# Tuning a minibinder against an anti-sigma factor antagonist

The target is an anti-sigma factor antagonist from Alphaproteobacteria, and the binder is a helical protein of 76 residues. All structures and binding effects described here are predicted, not measured.

Target sequence: MNHNKRFSMKYAIDSTPEKIYITIEGRLTYTDYNTFNYITNAIGEYDNQQCVIDLAEVDFIDSAGLGMLLLARDKVSKNKGQIIIKSPQGQVNKMLELSKFDTIFLIER

Starting binder: DDDADLRRELERFRRELIRRLRRSDDPDIRALIRVFIDFVREALRGGPEARRHARRTVRVFMRLLRELIRRRRRAQ

Predicted complex (target, then binder):
Amino acid sequence: MNHNKRFSMKYAIDSTPEKIYITIEGRLTYTDYNTFNYITNAIGEYDNQQCVIDLAEVDFIDSAGLGMLLLARDKVSKNKGQIIIKSPQGQVNKMLELSKFDTIFLIER
Amino acid sequence: DDDADLRRELERFRRELIRRLRRSDDPDIRALIRVFIDFVREALRGGPEARRHARRTVRVFMRLLRELIRRRRRAQ
Repeated sequence: MNHNKRFSMKYAIDSTPEKIYITIEGRLTYTDYNTFNYITNAIGEYDNQQCVIDLAEVDFIDSAGLGMLLLARDKVSKNKGQIIIKSPQGQVNKMLELSKFDTIFLIER
Repeated sequence: DDDADLRRELERFRRELIRRLRRSDDPDIRALIRVFIDFVREALRGGPEARRHARRTVRVFMRLLRELIRRRRRAQ
């Protein structure tokens, strides 16, 4: 039973050949994996593209959510692009700090 | 339904991650490994869908981890 539907991930994508800007809101957890696949599919259209994942409106992330960010990074890297995590807040920022994600992501706070 | 195979593969990844954690003295790499040990543990407690997604993620993480260790050794 999926009783947290109202907390499902929402996203918006604004894409040009040079830059893909992804805004995520709500929660980023294991239940969001299928929705997140639409984001990774959109990333694959251009080589050398800058990818920004804006987390300003995300209020919770778990280890599965961190894994989803890693999958996005892998997709961008295959296209020789650059990935930036932007504006993590509260628990999300704490989770990124504790996991040492700065070692594998450029994080713009 | 290949869930038994998924469980066995994830257990192999978990053992490998623990082995690498024991051998690493880099605190950043250790923190990253701990995240994915926890991720695998949670997938093993979850359902088959969680395990399918976890397998893909951990394969990516293992590739990244090898490259990160290699880069850190060259910087030293």

The binder rests its second and third helices on a mostly helical face of the target. From helix 2, L32 meets target F101 and I104, while F36 lies against target G67, L70 and F101. From helix 3, V60 and F61 also reach target L70, H53 touches target Y33, and R63 forms a salt bridge with target D74. This design serves as the current lead until another outscores it.

## Round 1: R56->V and L64->D

Predicted affinity is far lower, and the model finds no reliable pose. Binder R56 only grazes target Y33 and L71 in the current lead, but L64 packs against target I104. Placing a carboxylate by that nonpolar side chain is probably costly, though the two edits cannot be separated.

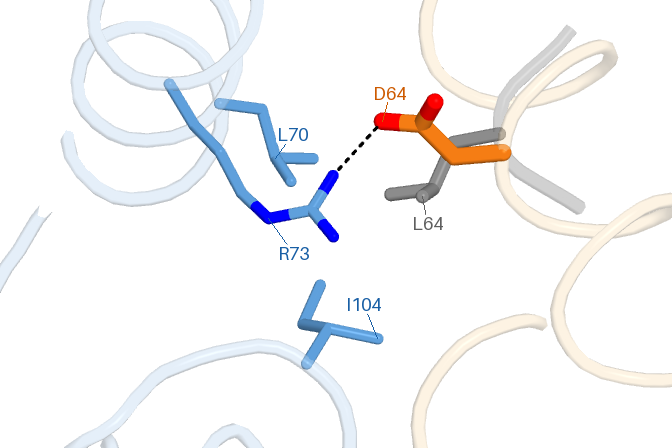
L64->D near target L70, R73 and I104, with the old side chain gray, the new one orange and target residues blue. The close-ups each come from a single predicted structure, whose polar contacts are dashed; some don't hold up in repeat predictions, and the text doesn't count them.

## Round 2: L32->F and F61->G

This variant scores far below the current lead, with no dependable placement. Phenylalanine may crowd the space binder L32 occupies by target F101 and I104, while glycine removes the ring resting on target L70 and may loosen helix 3.

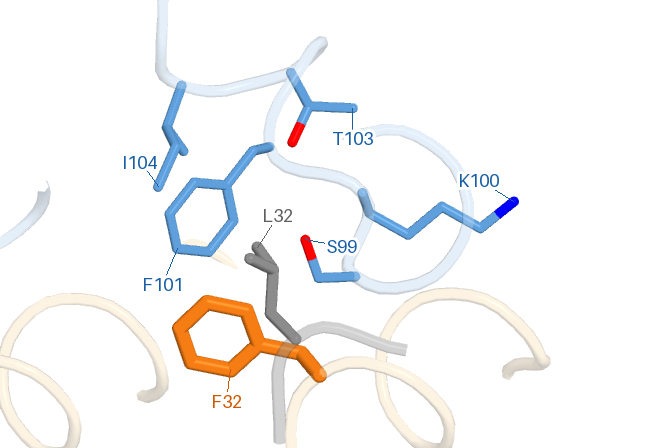
L32->F beside target K100, F101 and I104.

## Round 3: D28->E and E49->D

Predicted affinity decreases. The longer binder E28 keeps target T103 and also reaches K100, but the shorter D49 loses a hydrogen bond to target N34. Elsewhere, the binder's A43 backbone bonds to target Y30 and its L68 packs on target I104, so the contacts do not readily explain the decline.

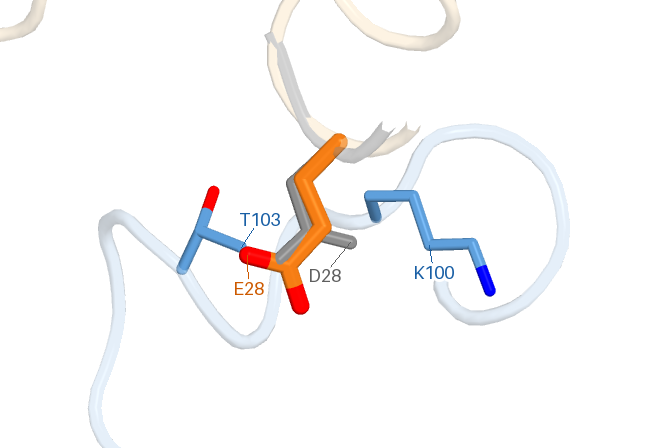
D28->E next to target K100 and T103.

## Round 4: A50->G and F61->L

By the model, this pair is much less likely to bind, and its pose is uncertain. The binder gives up a methyl group at target Y30 and an aromatic ring at target L70. Both rounds that replace F61 fare badly, hinting that the ring matters, although neither isolates it.

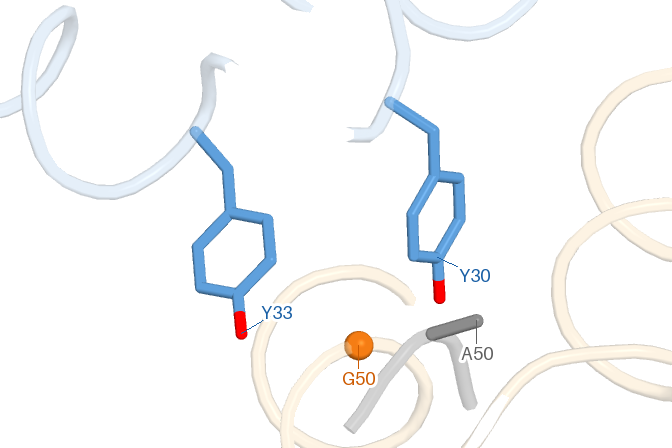
A50->G by target Y30 and Y33.

## Round 5: A31->W and L68->V

Predicted affinity falls sharply, and no clear pose emerges. Binder A31 sits against the target's K100 loop, where tryptophan may be too bulky. Binder L68 only brushes target I104, so shortening it would seem to sacrifice less.

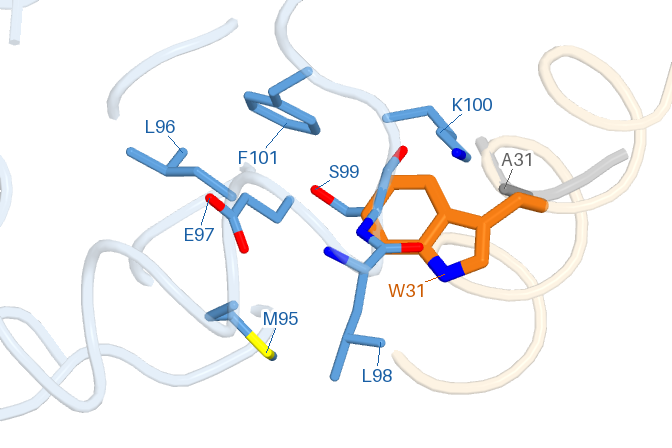
A31->W near target S99, K100 and F101, with the variant overlaid on the earlier pose.

## Round 6: L32->M and L64->D

The result scores far below the current lead. Binder M32 leaves target F101 and I104 for L70, and D64 trades target I104 for a faint touch on L71. Binder D28 also loses target T103. Together these changes suggest that the binder shifts once both leucines at I104 are gone.

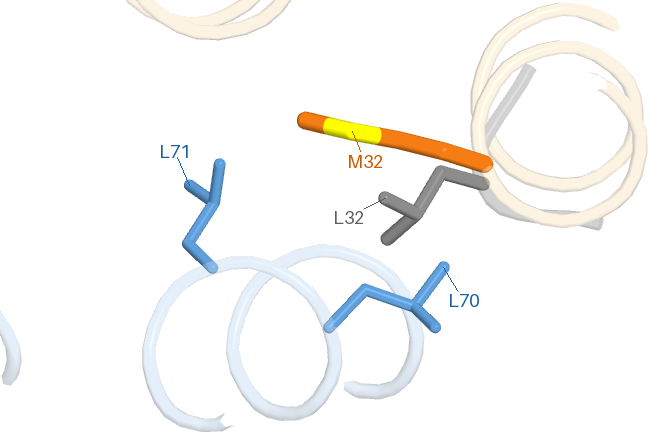
L32->M near target L70 and L71, with the old binder overlaid on the new pose.

## Round 7: F36->H and R63->L

Predicted affinity is much lower, with no trustworthy pose. Histidine puts a smaller, polar ring where binder F36 covers target G67, L70 and F101. Leucine at 63 removes an unfavorable approach to target K78, but also the salt bridge to target D74.

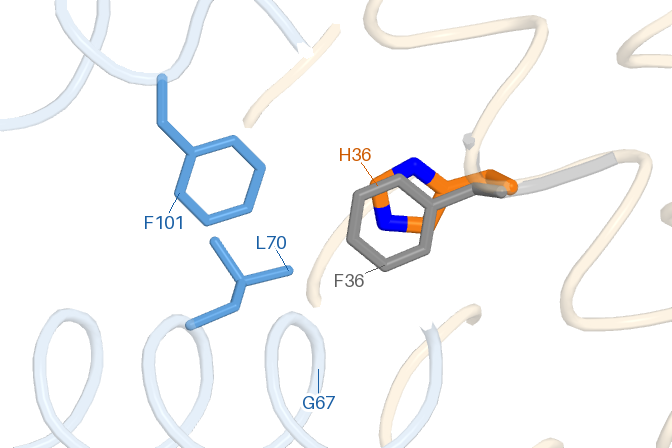
F36->H by target G67, L70 and F101, with the variant overlaid on the earlier pose.

## Round 8: F36->M and V60->A

Again, predicted affinity drops steeply. Binder M36 hardly reaches target L70, and A60 retains target D74 but loses L70 and L71. Binder F61 slips off target L70 too. New contacts with target L66 and Y33 apparently cannot compensate for uncovering this leucine.

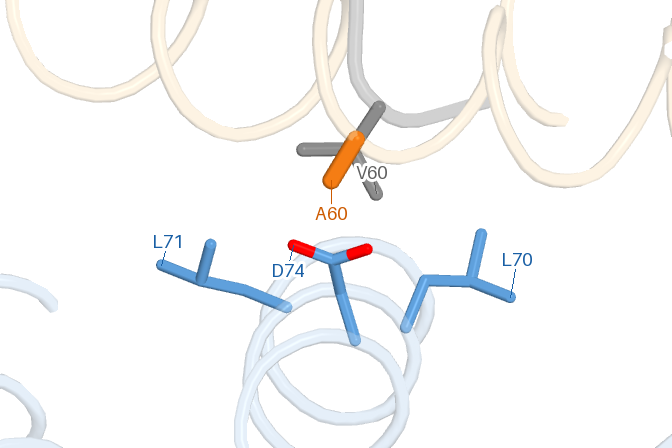
V60->A facing target L70, L71 and D74.

## Round 9: V35->S and R56->D

The model finds this variant far less likely to bind and cannot place it with confidence. Serine shrinks the binder's contact surface at target S99 and makes it polar. Aspartate reverses a binder charge near target Y33 and L71. Either could contribute.

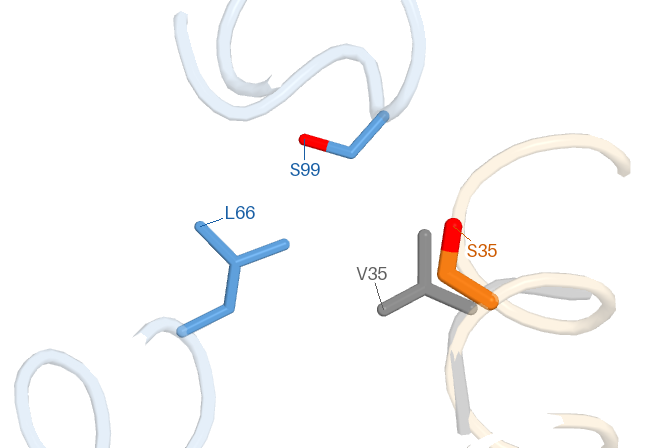
V35->S near target L66 and S99, with the variant overlaid on the earlier pose.

## Round 10: F36->K and V60->A

This pair scores far lower and yields no settled pose. Lysine brings charge to the nonpolar patch at target L70 and F101, while alanine again trims the binder's reach toward target L70 and L71.

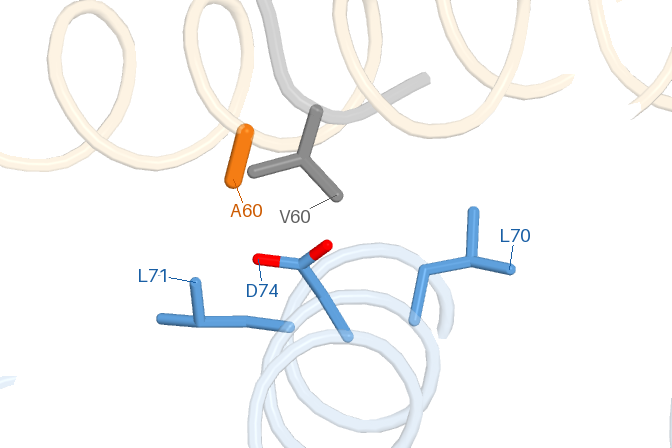
V60->A beside target L70, L71 and D74.

## Round 11: V35->M and R63->L

Predicted affinity decreases greatly, and the pose is unresolved. Methionine may fit less well than the binder's compact valine at target S99, and leucine cannot pair with target D74. Neither cost is tested alone.

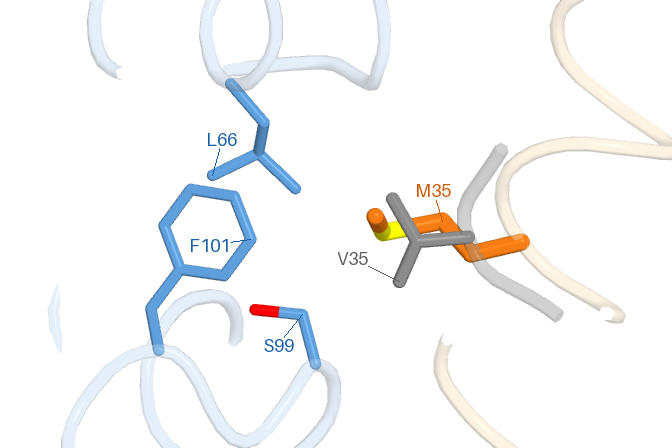
V35->M near target L66, S99 and F101.

## Round 12: D28->S and F36->L

The variant lands far below the current lead in predicted affinity. Binder S28 just skims target K100 and T103, L36 makes no lasting contact, and V60 loses target L70. Since target G67 has no side chain, it plausibly leaves a flat surface that suits a broad ring better than leucine.

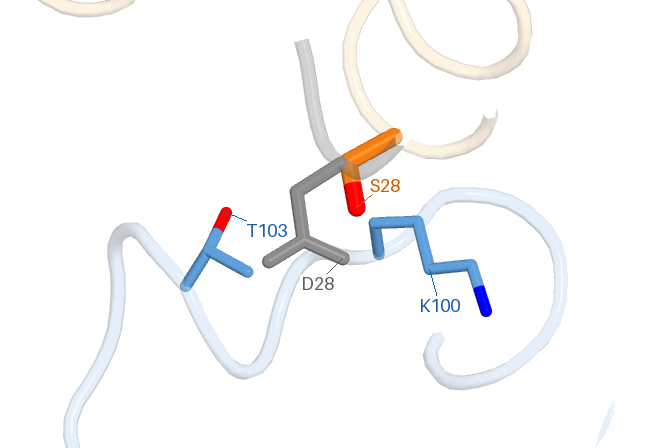
D28->S next to target K100 and T103.

## Round 13: A50->G and H53->F

Predicted affinity increases, making this variant the current lead. Where binder H53 touched only target Y33, phenylalanine also reaches target M68 and L71, a nonpolar setting that should suit it. Binder G50 exchanges packing on target Y30 for a backbone hydrogen bond to Y33. Binder V35 gains target S63 and L66, and A31 gains S99, though F36 loses F101.

The credit cannot be divided, but A50->G also appears in round 4, so an edit from a losing pair is not necessarily harmful.

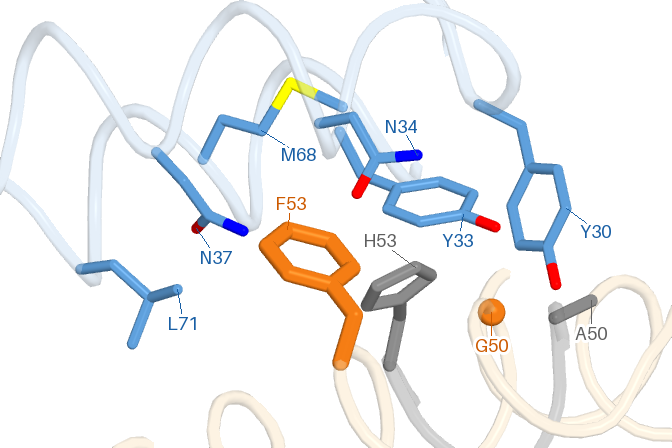
H53->F and A50->G among target Y30, Y33, M68 and L71.

## Round 14: F39->V and E49->G

Predicted affinity is higher, and the current lead takes on both edits. Locally, contacts shrink. Binder F39 had packed on target Y30, S63 and A64, with a backbone hydrogen bond to S63, whereas valine only packs on S63. Binder G49 keeps just a trace of the contact E49 had made with target Y33.

Farther along, binder D28 forms a salt bridge with target K100, L32 packs on that lysine, and V35 reaches target F101. The smaller side chains may let helix 2 settle closer to this loop.

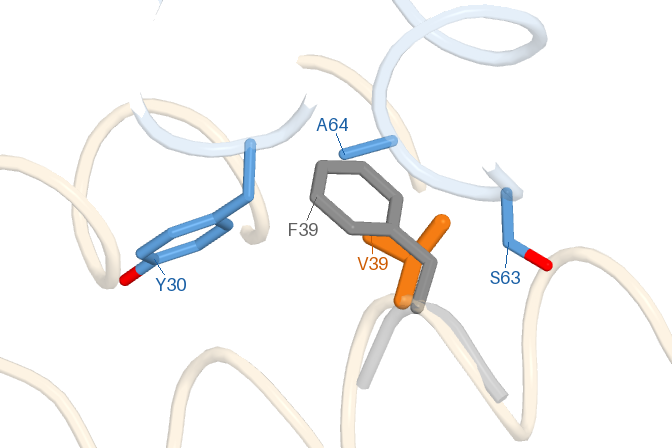
F39->V by target Y30, S63 and A64.

## Round 15: L32->V and G49->A

This variant scores below the current lead. Binder V32 keeps target K100 and I104 but loses F101, while A49 regains packing on target Y33. The lost aromatic contact is a plausible cause, though the alanine may also play a part.

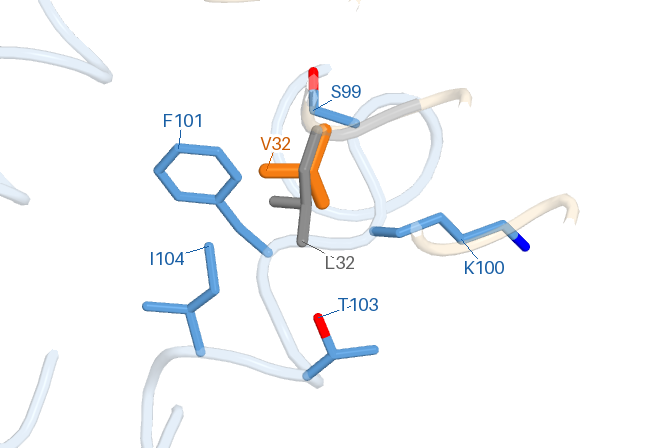
L32->V beside target K100, F101 and I104.

## Round 16: F36->L and R56->H

Predicted affinity is far lower. In the current lead, binder F36 again covers target G67, L70 and F101, but leucine holds none of them steadily. Binder H56 stays on target L71 yet lacks the hydrogen bond R56 now makes to target N37. The binder's D28 and L32 also release target K100, and V35 leaves S99.

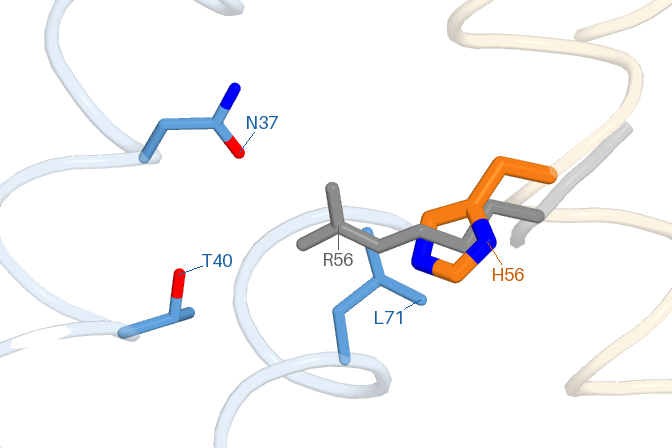
R56->H near target N37, T40 and L71.

## What the target wants from a binder

The best design comes from round 14 and carries F39->V, E49->G, A50->G and H53->F. It scores far above the start, with a confidently modelled interface.

Final binder: DDDADLRRELERFRRELIRRLRRSDDPDIRALIRVFIDVVREALRGGPGGRRFARRTVRVFMRLLRELIRRRRRAQ

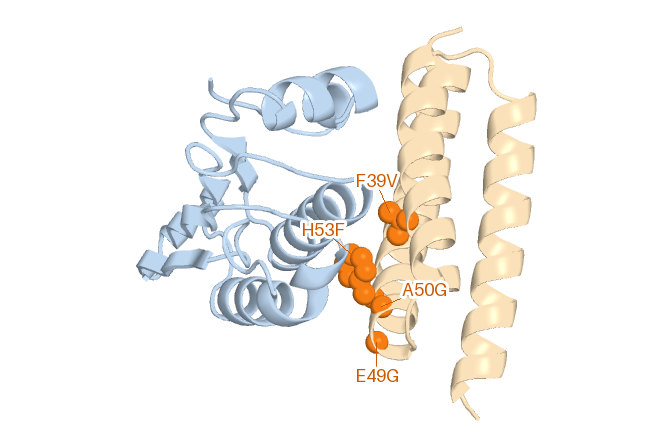
The final complex, with the target pale blue, the binder pale orange and side chains that differ from the start as orange spheres.

The predictions favor broad nonpolar coverage of target G67, L70, L71, F101 and I104. On the binder, that means phenylalanine at 36 and 61, valine at 35 and 60, and leucine at 32 and 64. Phenylalanine at 53 extends the coverage to target Y33, A64 and M68. Small residues are favored at binder 31, 39, 49 and 50.

Polar contacts frame this core: binder D28 pairs with target K100 and R63 with D74, while binder R56 bonds to target N37, D38 to S63, and the G50 backbone to Y33.

The predictions argue against replacing binder F36 or F61, resizing L32, putting charge at 36 or 64, adding bulk at 31, or giving up the R63 salt bridge. Because every edit comes with a partner, these preferences are inferences about each position.